Substitutions in a nanobody against a LytTR family regulator

The target is a LytTR family transcriptional regulator from Eubacterium ventriosum, possibly a single domain of it. Its surface mixes greasy side chains with charged groups and polar backbone. The chemical problem is to cover the former without burying the latter unpaired. Every structure and outcome here is a computed view of the interface, not a laboratory measurement.

Target sequence: MLELKDGRKIIINSIVYTTFSGHYVTIFMSDGEQIQTRSTQKDFEKMMESFGQLIPSFKGVMVNLEQVDGIEEDRFRMKDGEFVPISRRKYGEVKKQYTDFLMKKLMEKEET

Starting nanobody: EVQLVESGGGLVQAGGSLRLSCVASGIPVSELPLAWYRQPPGNERDWVATIVGDRIEYADSVKGRFTVSRDNAKNTLYLQMNSLEPEDTATYYCWDMVRNIWGQGTLVTVSS

The two are predicted to dock like this:
Amino acid sequence: MLELKDGRKIIINSIVYTTFSGHYVTIFMSDGEQIQTRSTQKDFEKMMESFGQLIPSFKGVMVNLEQVDGIEEDRFRMKDGEFVPISRRKYGEVKKQYTDFLMKKLMEKEET
Amino acid sequence: EVQLVESGGGLVQAGGSLRLSCVASGIPVSELPLAWYRQPPGNERDWVATIVGDRIEYADSVKGRFTVSRDNAKNTLYLQMNSLEPEDTATYYCWDMVRNIWGQGTLVTVSS
Repeated sequence: MLELKDGRKIIINSIVYTTFSGHYVTIFMSDGEQIQTRSTQKDFEKMMESFGQLIPSFKGVMVNLEQVDGIEEDRFRMKDGEFVPISRRKYGEVKKQYTDFLMKKLMEKEET
Repeated sequence: EVQLVESGGGLVQAGGSLRLSCVASGIPVSELPLAWYRQPPGNERDWVATIVGDRIEYADSVKGRFTVSRDNAKNTLYLQMNSLEPEDTATYYCWDMVRNIWGQGTLVTVSS
């Protein structure tokens, strides 16, 4: 559960991806809603990393791995049909993070 | 472009063995994060095993009976199935986890 400065609470699993521009983060929700909040990029990324399913994929972009359908041509293909870019410099690292996430989910499902 | 083709399914008596093959094209099999899944008649697909790099994981229901291996020269992933039970009856699929690409499947029927 993420609490915004205005007191609104949002479900982390409903976040598709986020973008940073200027002093604002835009949060793209699975229902099509867009939510803006004021934050530095550094502070926002630190907060999102604590939830364990959002990772930086590109400059100023974080992606929710729970909402990814696969990787196509160096981009994340999202379940809602959007594409989220992956940094060319860190492509191998980001791909490994995604594969590790998928493996963890498979192992958790098997144990429960 | 990646293509996966399964083969080696058939009819076998309980207690018997089969080896399934998944032939990959487009990318060396050693570089693919691959999984075996199975779909019993009238049911959903169930995870069987995963191989990513040198890491191999198995579902509890097949652990000790099934073994995954690669033959890089033939660009092929194998699933060796021993001590087969009627509950192992299913269509077996090879899956590229990252690209979300499935093979066509190969049917295994285990009779008592």

Numbering is sequential along each chain and follows no antibody scheme. Substitutions are always in the binder. Each step is made on, and compared with, the reference, meaning the best design so far. The first reference is the starting nanobody, which has no reliably modelled position on the target.

Step 1. p.Val29Ile in CDR1 and p.Met97Leu in CDR3 exchange hydrophobic residues that have no assignable contacts. The pair is predicted to hurt binding. The variant's placement is also uncertain, so contacts cannot explain the loss.

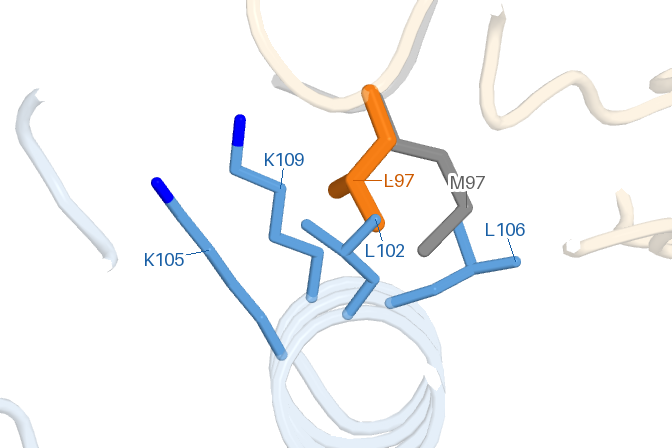
p.Met97Leu near target Leu102 and Leu106, with the old binder laid onto the new pose (old side chain gray, new orange, target residues blue). These views use one predicted model apiece and draw its polar contacts as dashes; the description keeps to bonds found in a majority of the models.

Step 2. p.Val52Leu and p.Arg55Thr lengthen one CDR2 side chain and remove the charge from another, neither with a known partner. With these in the sequence, predicted affinity is lower. There is still no dependable interface to interpret.

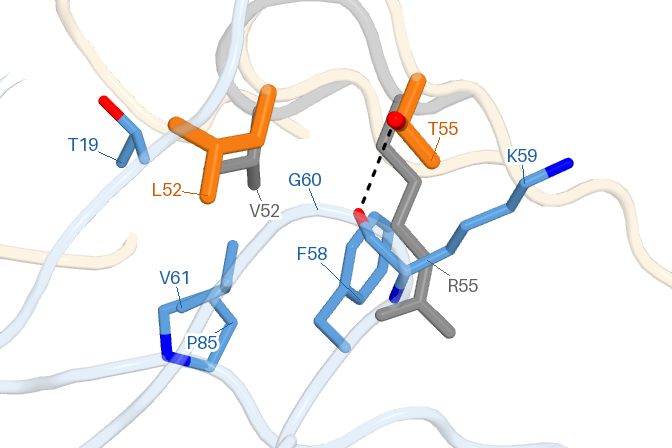
p.Val52Leu and p.Arg55Thr near target Phe58, Lys59 and Val61, with the old binder laid onto the new pose.

Step 3. p.Val52Pro and p.Arg55Ile put a rigid ring and a branched hydrocarbon at the same unplaced positions. The computed effect on binding is unfavorable. Docking remains unresolved, and the starting nanobody stays the reference.

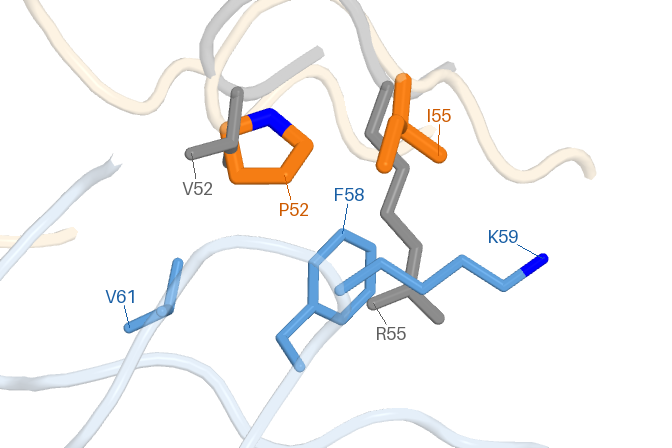
p.Val52Pro and p.Arg55Ile near target Phe58, Lys59 and Val61, with the old binder laid onto the new pose.

Step 4. p.Thr50Phe replaces a small polar CDR2 residue, again without defined contacts, with an aromatic one. The variant gives a predicted affinity gain and becomes the reference. A credible complex now appears, with Phe50 against target Met103 and Met107. Flexible methionines mold well around a flat ring, which probably anchors the nanobody on this helix.

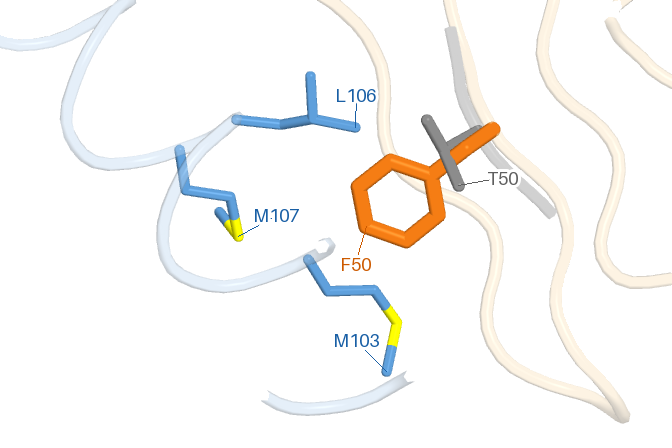
p.Thr50Phe with target Met103, Leu106 and Met107.

Step 5. p.Ala59Pro changes a CDR2 residue that grazes target Glu110, and p.Asn100Leu removes a CDR3 amide that hydrogen-bonds to target Asp69, including its backbone. In the model, the pair hurts binding severely. The complex loses its definition. Leucine cannot make the amide's bonds and proline constrains the backbone, so either could be responsible.

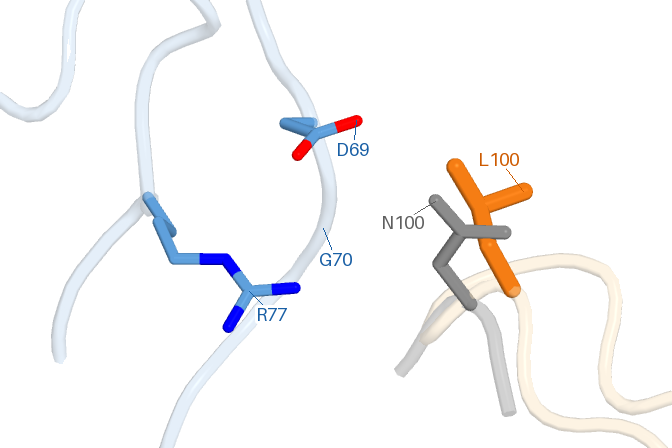
p.Asn100Leu with target Asp69, Gly70 and Arg77.

Step 6. p.Glu57Phe replaces a CDR2 residue lying against target Met107. p.Arg99Glu reverses a CDR3 charge close to the similarly charged target Lys95, at a residue that makes a backbone hydrogen bond with target Arg77. Once both are present, expected affinity is much lower. No reliable placement survives. Any relief of repulsion seems outweighed, perhaps by bulk at position 57 or by a disturbed CDR3.

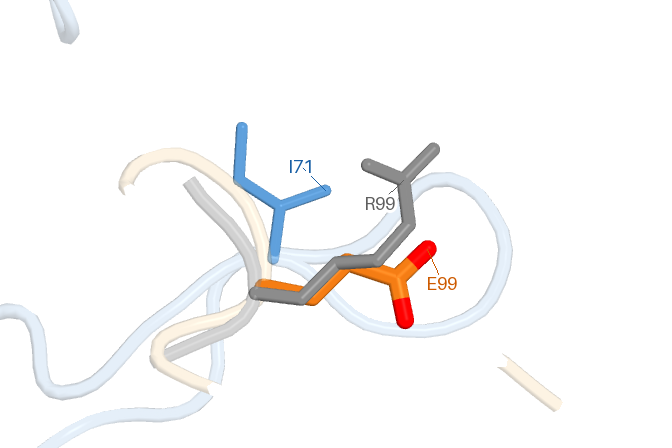
p.Arg99Glu with target Ile71.

Step 7. p.Phe50Thr takes the ring off target Met103 and Met107, while p.Met97Leu changes a residue resting on target Leu102. The prediction is strongly unfavorable. The binder is again without a settled position, as it was whenever it carried Thr50, which suggests that losing the ring is enough to explain the result.

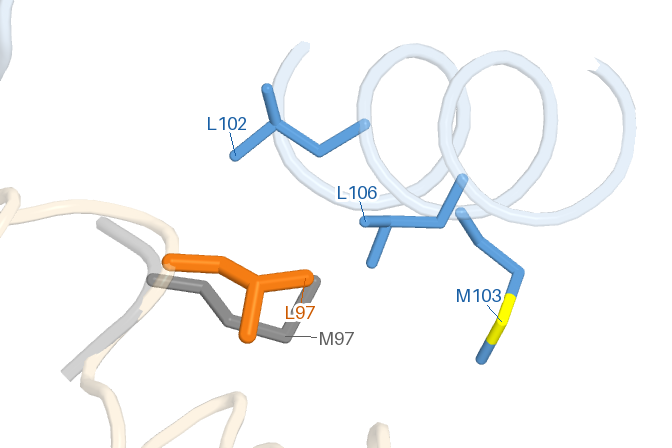
p.Met97Leu with target Leu102, Met103 and Leu106.

Step 8. p.Arg55Ile, alone this time, alters a CDR2 residue that only brushes target Met103 and Met107. The result is a large predicted affinity loss. The docking becomes uncertain, which such faint contacts do not explain. Arginine's reach or charge may matter, or a β-branched residue may suit this loop poorly.

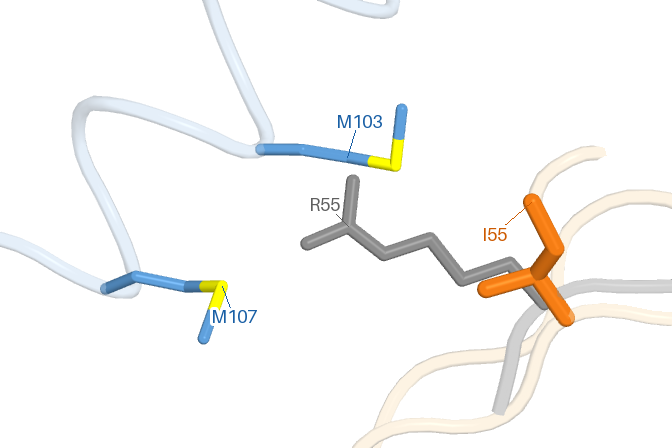
p.Arg55Ile with target Met103 and Met107, the variant laid onto the earlier design's pose.

Step 9. p.Pro33Ile changes a CDR1 residue at the fringe of target Thr99, and p.Val52Asn changes one nestled against target Thr99 and Met103. Together they are predicted to hurt binding. Ile33 meets Thr99 more fully, but Asn52 holds no lasting contact. Binder Phe50 also leaves target Met107, and framework Asp60 lets go of target Glu110. An amide is plausibly a poor replacement for valine beside methionine, though it is not tested alone.

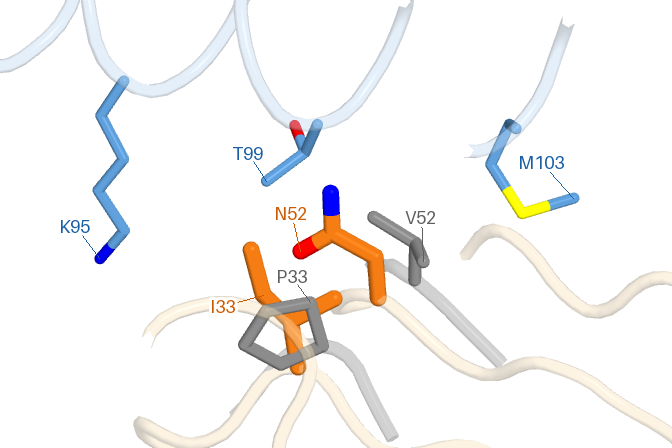
p.Val52Asn and p.Pro33Ile with target Lys95, Thr99 and Met103.

Step 10. p.Phe50Leu and p.Glu57Asp shrink two residues that touch target Met107, the first also covering Met103. With both in place, modelled affinity is far lower. The nanobody can no longer be placed with confidence. Hydrophobicity and charge are preserved, so shape and reach probably count at one or both positions.

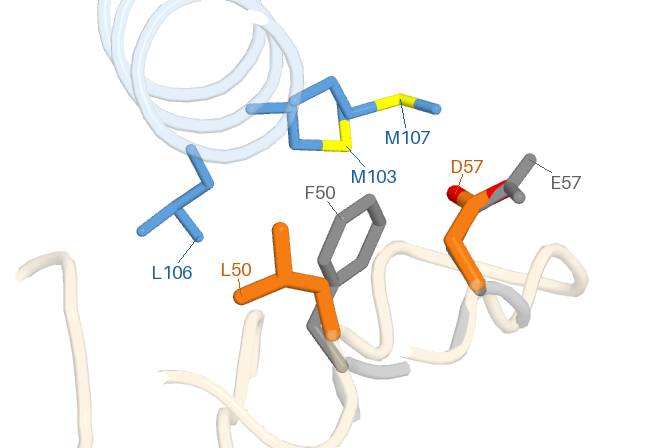
p.Phe50Leu and p.Glu57Asp with target Met103, Leu106 and Met107, the variant laid onto the earlier design's pose.

Step 11. p.Ser30Asn alters a CDR1 residue with no stable partner. p.Val98Ile enlarges a CDR3 residue that touches target Ile71 and Lys95 and pairs with Ile71 backbone to backbone. The computed effect is favorable, and this variant is the new reference. Ile98 keeps the backbone bond and the Lys95 contact, trading its packing on Ile71 for target Tyr98 and Thr99. Binder Asp60 stops packing against target Glu110, and Asn30 stays clear of the target. The extra carbon may fill space between the target's strand and helix, although neither substitution is isolated.

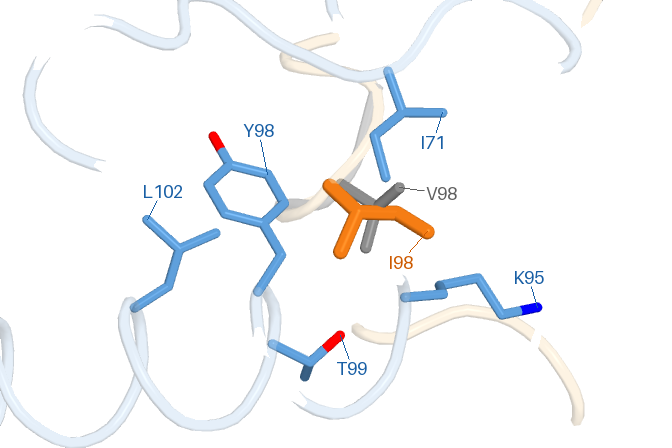
p.Val98Ile with target Ile71, Lys95, Tyr98, Thr99 and Leu102.

Step 12. p.Pro33Ile revisits the light contact with target Thr99, and p.Glu57Pro replaces the glutamate on target Met107. The variant shows a predicted affinity loss. Ile33 lies against Thr99 and Pro57 still meets Met107, but the surroundings shift. Binder Trp95, Met97 and Ile98 gain target Leu106, Met103 and Ile71, respectively, while binder Trp47, Val52 and Ile98 lose target Leu106, Thr99 and Tyr98. These exchanges offer no clear cause.

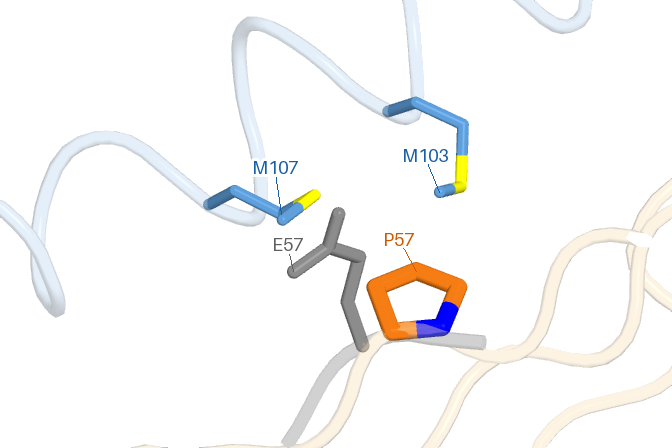
p.Glu57Pro with target Met103 and Met107.

Step 13. p.Pro33Thr adds a hydroxyl near target Thr99, and p.Phe50Trp enlarges the ring that in this reference covers target Met103, Leu106 and Met107. The pair is computed to hurt binding badly. No convincing complex remains. The indole may be too large for a space that fits phenylalanine, though Thr33 could contribute.

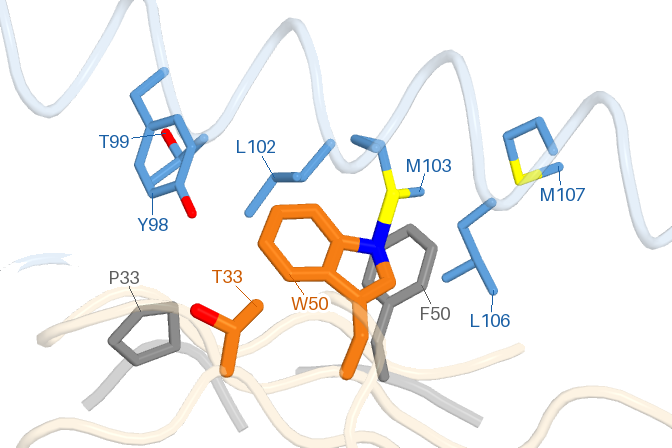
p.Phe50Trp and p.Pro33Thr with target Thr99, Met103, Leu106 and Met107.

Step 14. p.Pro33Asp places an acid where proline skims target Thr99. Predicted affinity is essentially unchanged, and the reference stands. Asp33 lightly touches target Lys95 and Thr99. Binder Asp60 and Ile98 regain packing on target Glu110 and Ile71, while binder Val52 loses Thr99. The nearby lysine may make the charge tolerable, but no salt bridge appears.

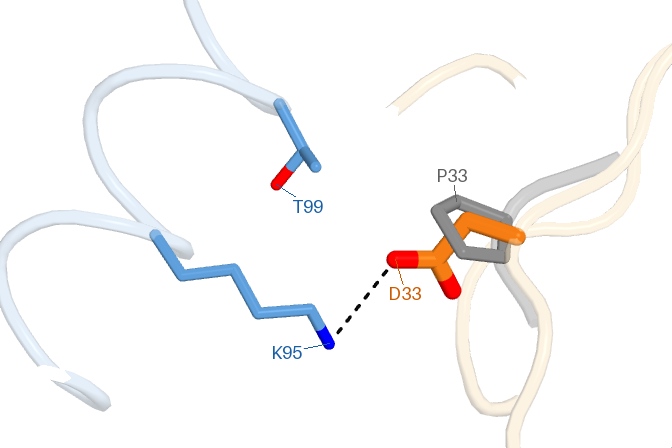
p.Pro33Asp with target Lys95 and Thr99.

Step 15. p.Met97Leu, now alone, puts a branched side chain where methionine rests on target Leu102. The modelled effect is unfavorable. Leu97 still meets Leu102, so the contacts do not account for the loss. Leucine may simply fit less easily in this setting.

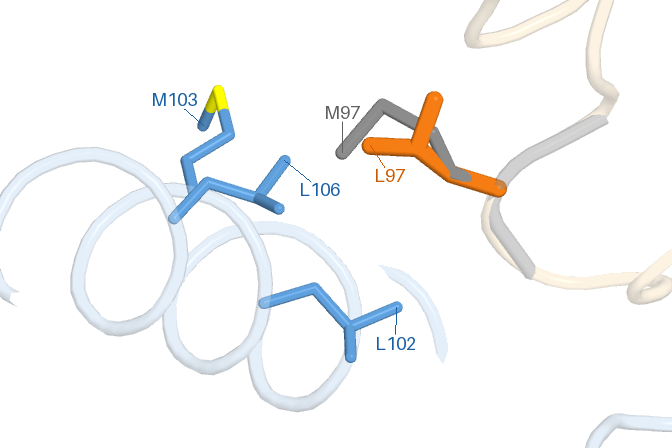
p.Met97Leu with target Leu102, Met103 and Leu106.

Step 16. p.Pro33Asp and p.Met97Leu are combined, replacing the residues by target Thr99 and Leu102. The variant gives a predicted affinity gain and takes over as the reference. Asp33 grazes target Lys95 and Thr99, and Leu97 only skims target Tyr98, Leu102 and Met103. Binder Arg55, Trp95 and Ile98 settle onto target Met103, Leu106 and Ile71, respectively, while binder Trp47 leaves Leu106 and Ile98 leaves target Tyr98. Neither substitution helps alone, so the benefit probably comes from a joint reseating of the loops.

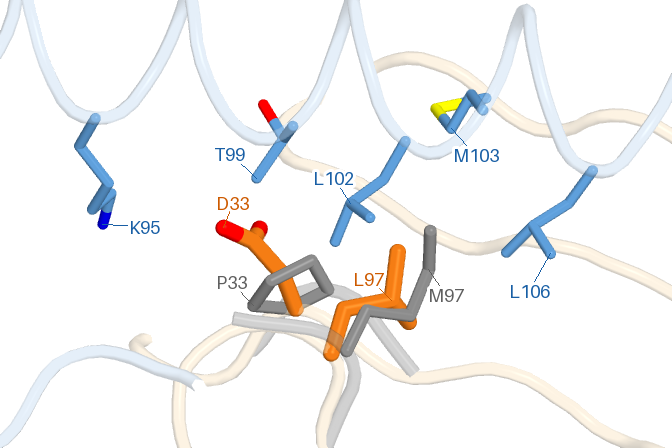
p.Met97Leu and p.Pro33Asp with target Lys95, Thr99, Leu102, Met103 and Leu106.

Step 17. p.Arg55Tyr replaces the arginine now lying on target Met103, and p.Arg99Leu replaces the one with a backbone hydrogen bond to target Arg77. The pair is predicted to hurt binding greatly. The binder's position becomes doubtful. Two long cationic side chains go at once, so their contributions cannot be separated, although step 8 already shows position 55 to be sensitive.

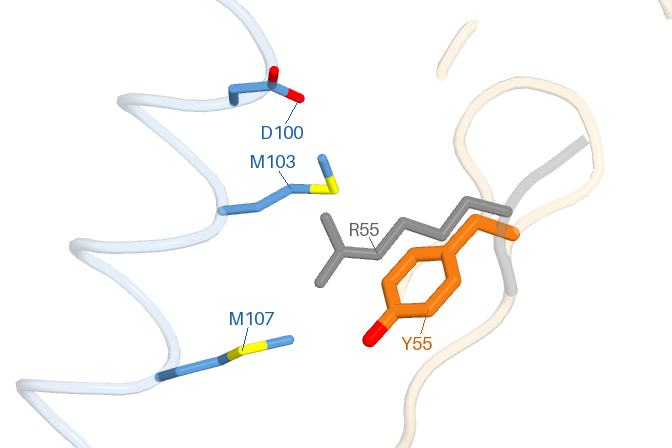
p.Arg55Tyr with target Asp100, Met103 and Met107.

Step 18. p.Glu31Asn changes a CDR1 residue with no persistent contact. p.Ile98Leu moves the branch point of a residue that touches target Ile71, Lys95 and Thr99 and shares a backbone bond with Ile71. With these in the sequence, expected affinity is much lower. Leu98 keeps the bond but swaps packing on Ile71 for target Tyr98, and Asn31 remains out of contact. Binder Trp47 and Glu57 come off target Met107, and binder Val52 off Thr99. β-branching, shared by valine and isoleucine, may hold CDR3 in a better shape, though the lost charge at position 31 could also matter.

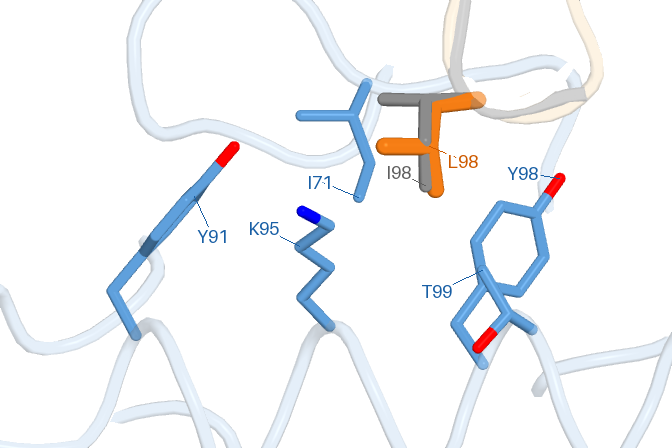
p.Ile98Leu with target Ile71, Tyr91, Lys95, Tyr98 and Thr99.

The best design overall is that of step 16, carrying p.Ser30Asn, p.Pro33Asp, p.Thr50Phe, p.Met97Leu and p.Val98Ile. Its predicted binding is far better than that of the starting nanobody, and its interface is modelled with moderate confidence.

Final nanobody: EVQLVESGGGLVQAGGSLRLSCVASGIPVNELDLAWYRQPPGNERDWVAFIVGDRIEYADSVKGRFTVSRDNAKNTLYLQMNSLEPEDTATYYCWDLIRNIWGQGTLVTVSS

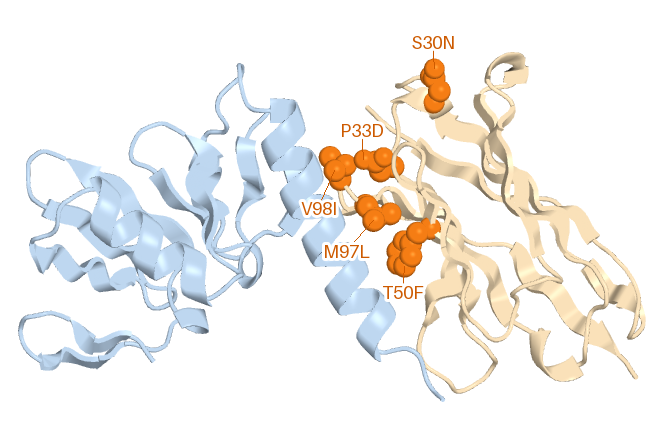
The whole final complex, with the target pale blue, the binder pale orange and the side chains that differ from the start as orange spheres.

The predictions favor a binder that covers the target's helical patch of Met103, Leu106 and Met107 while hydrogen-bonding to the neighboring strands. Phenylalanine at binder position 50 is the best-supported choice. Around it, binder Trp47, Val52, Arg55, Glu57 and Trp95 extend the cover, and Asp60 reaches target Glu110 through a backbone hydrogen bond despite their like charges.

In CDR3, the predictions favor a β-branched residue at position 98, preferably isoleucine, paired with the backbone of target Ile71. They also favor keeping binder Arg99 by target Arg77 and the amide of binder Asn100 on target Asp69. Binder Asp33 and Leu97 are beneficial only as a pair.

The clearest things to avoid are threonine at position 50, isoleucine at 55 and leucine at 97 without Asp33. On the weaker evidence of paired substitutions, the predictions also disfavor leucine or tryptophan at 50, isoleucine at 33, asparagine at 52, leucine at 98, and replacing Glu57, Arg99 or Asn100.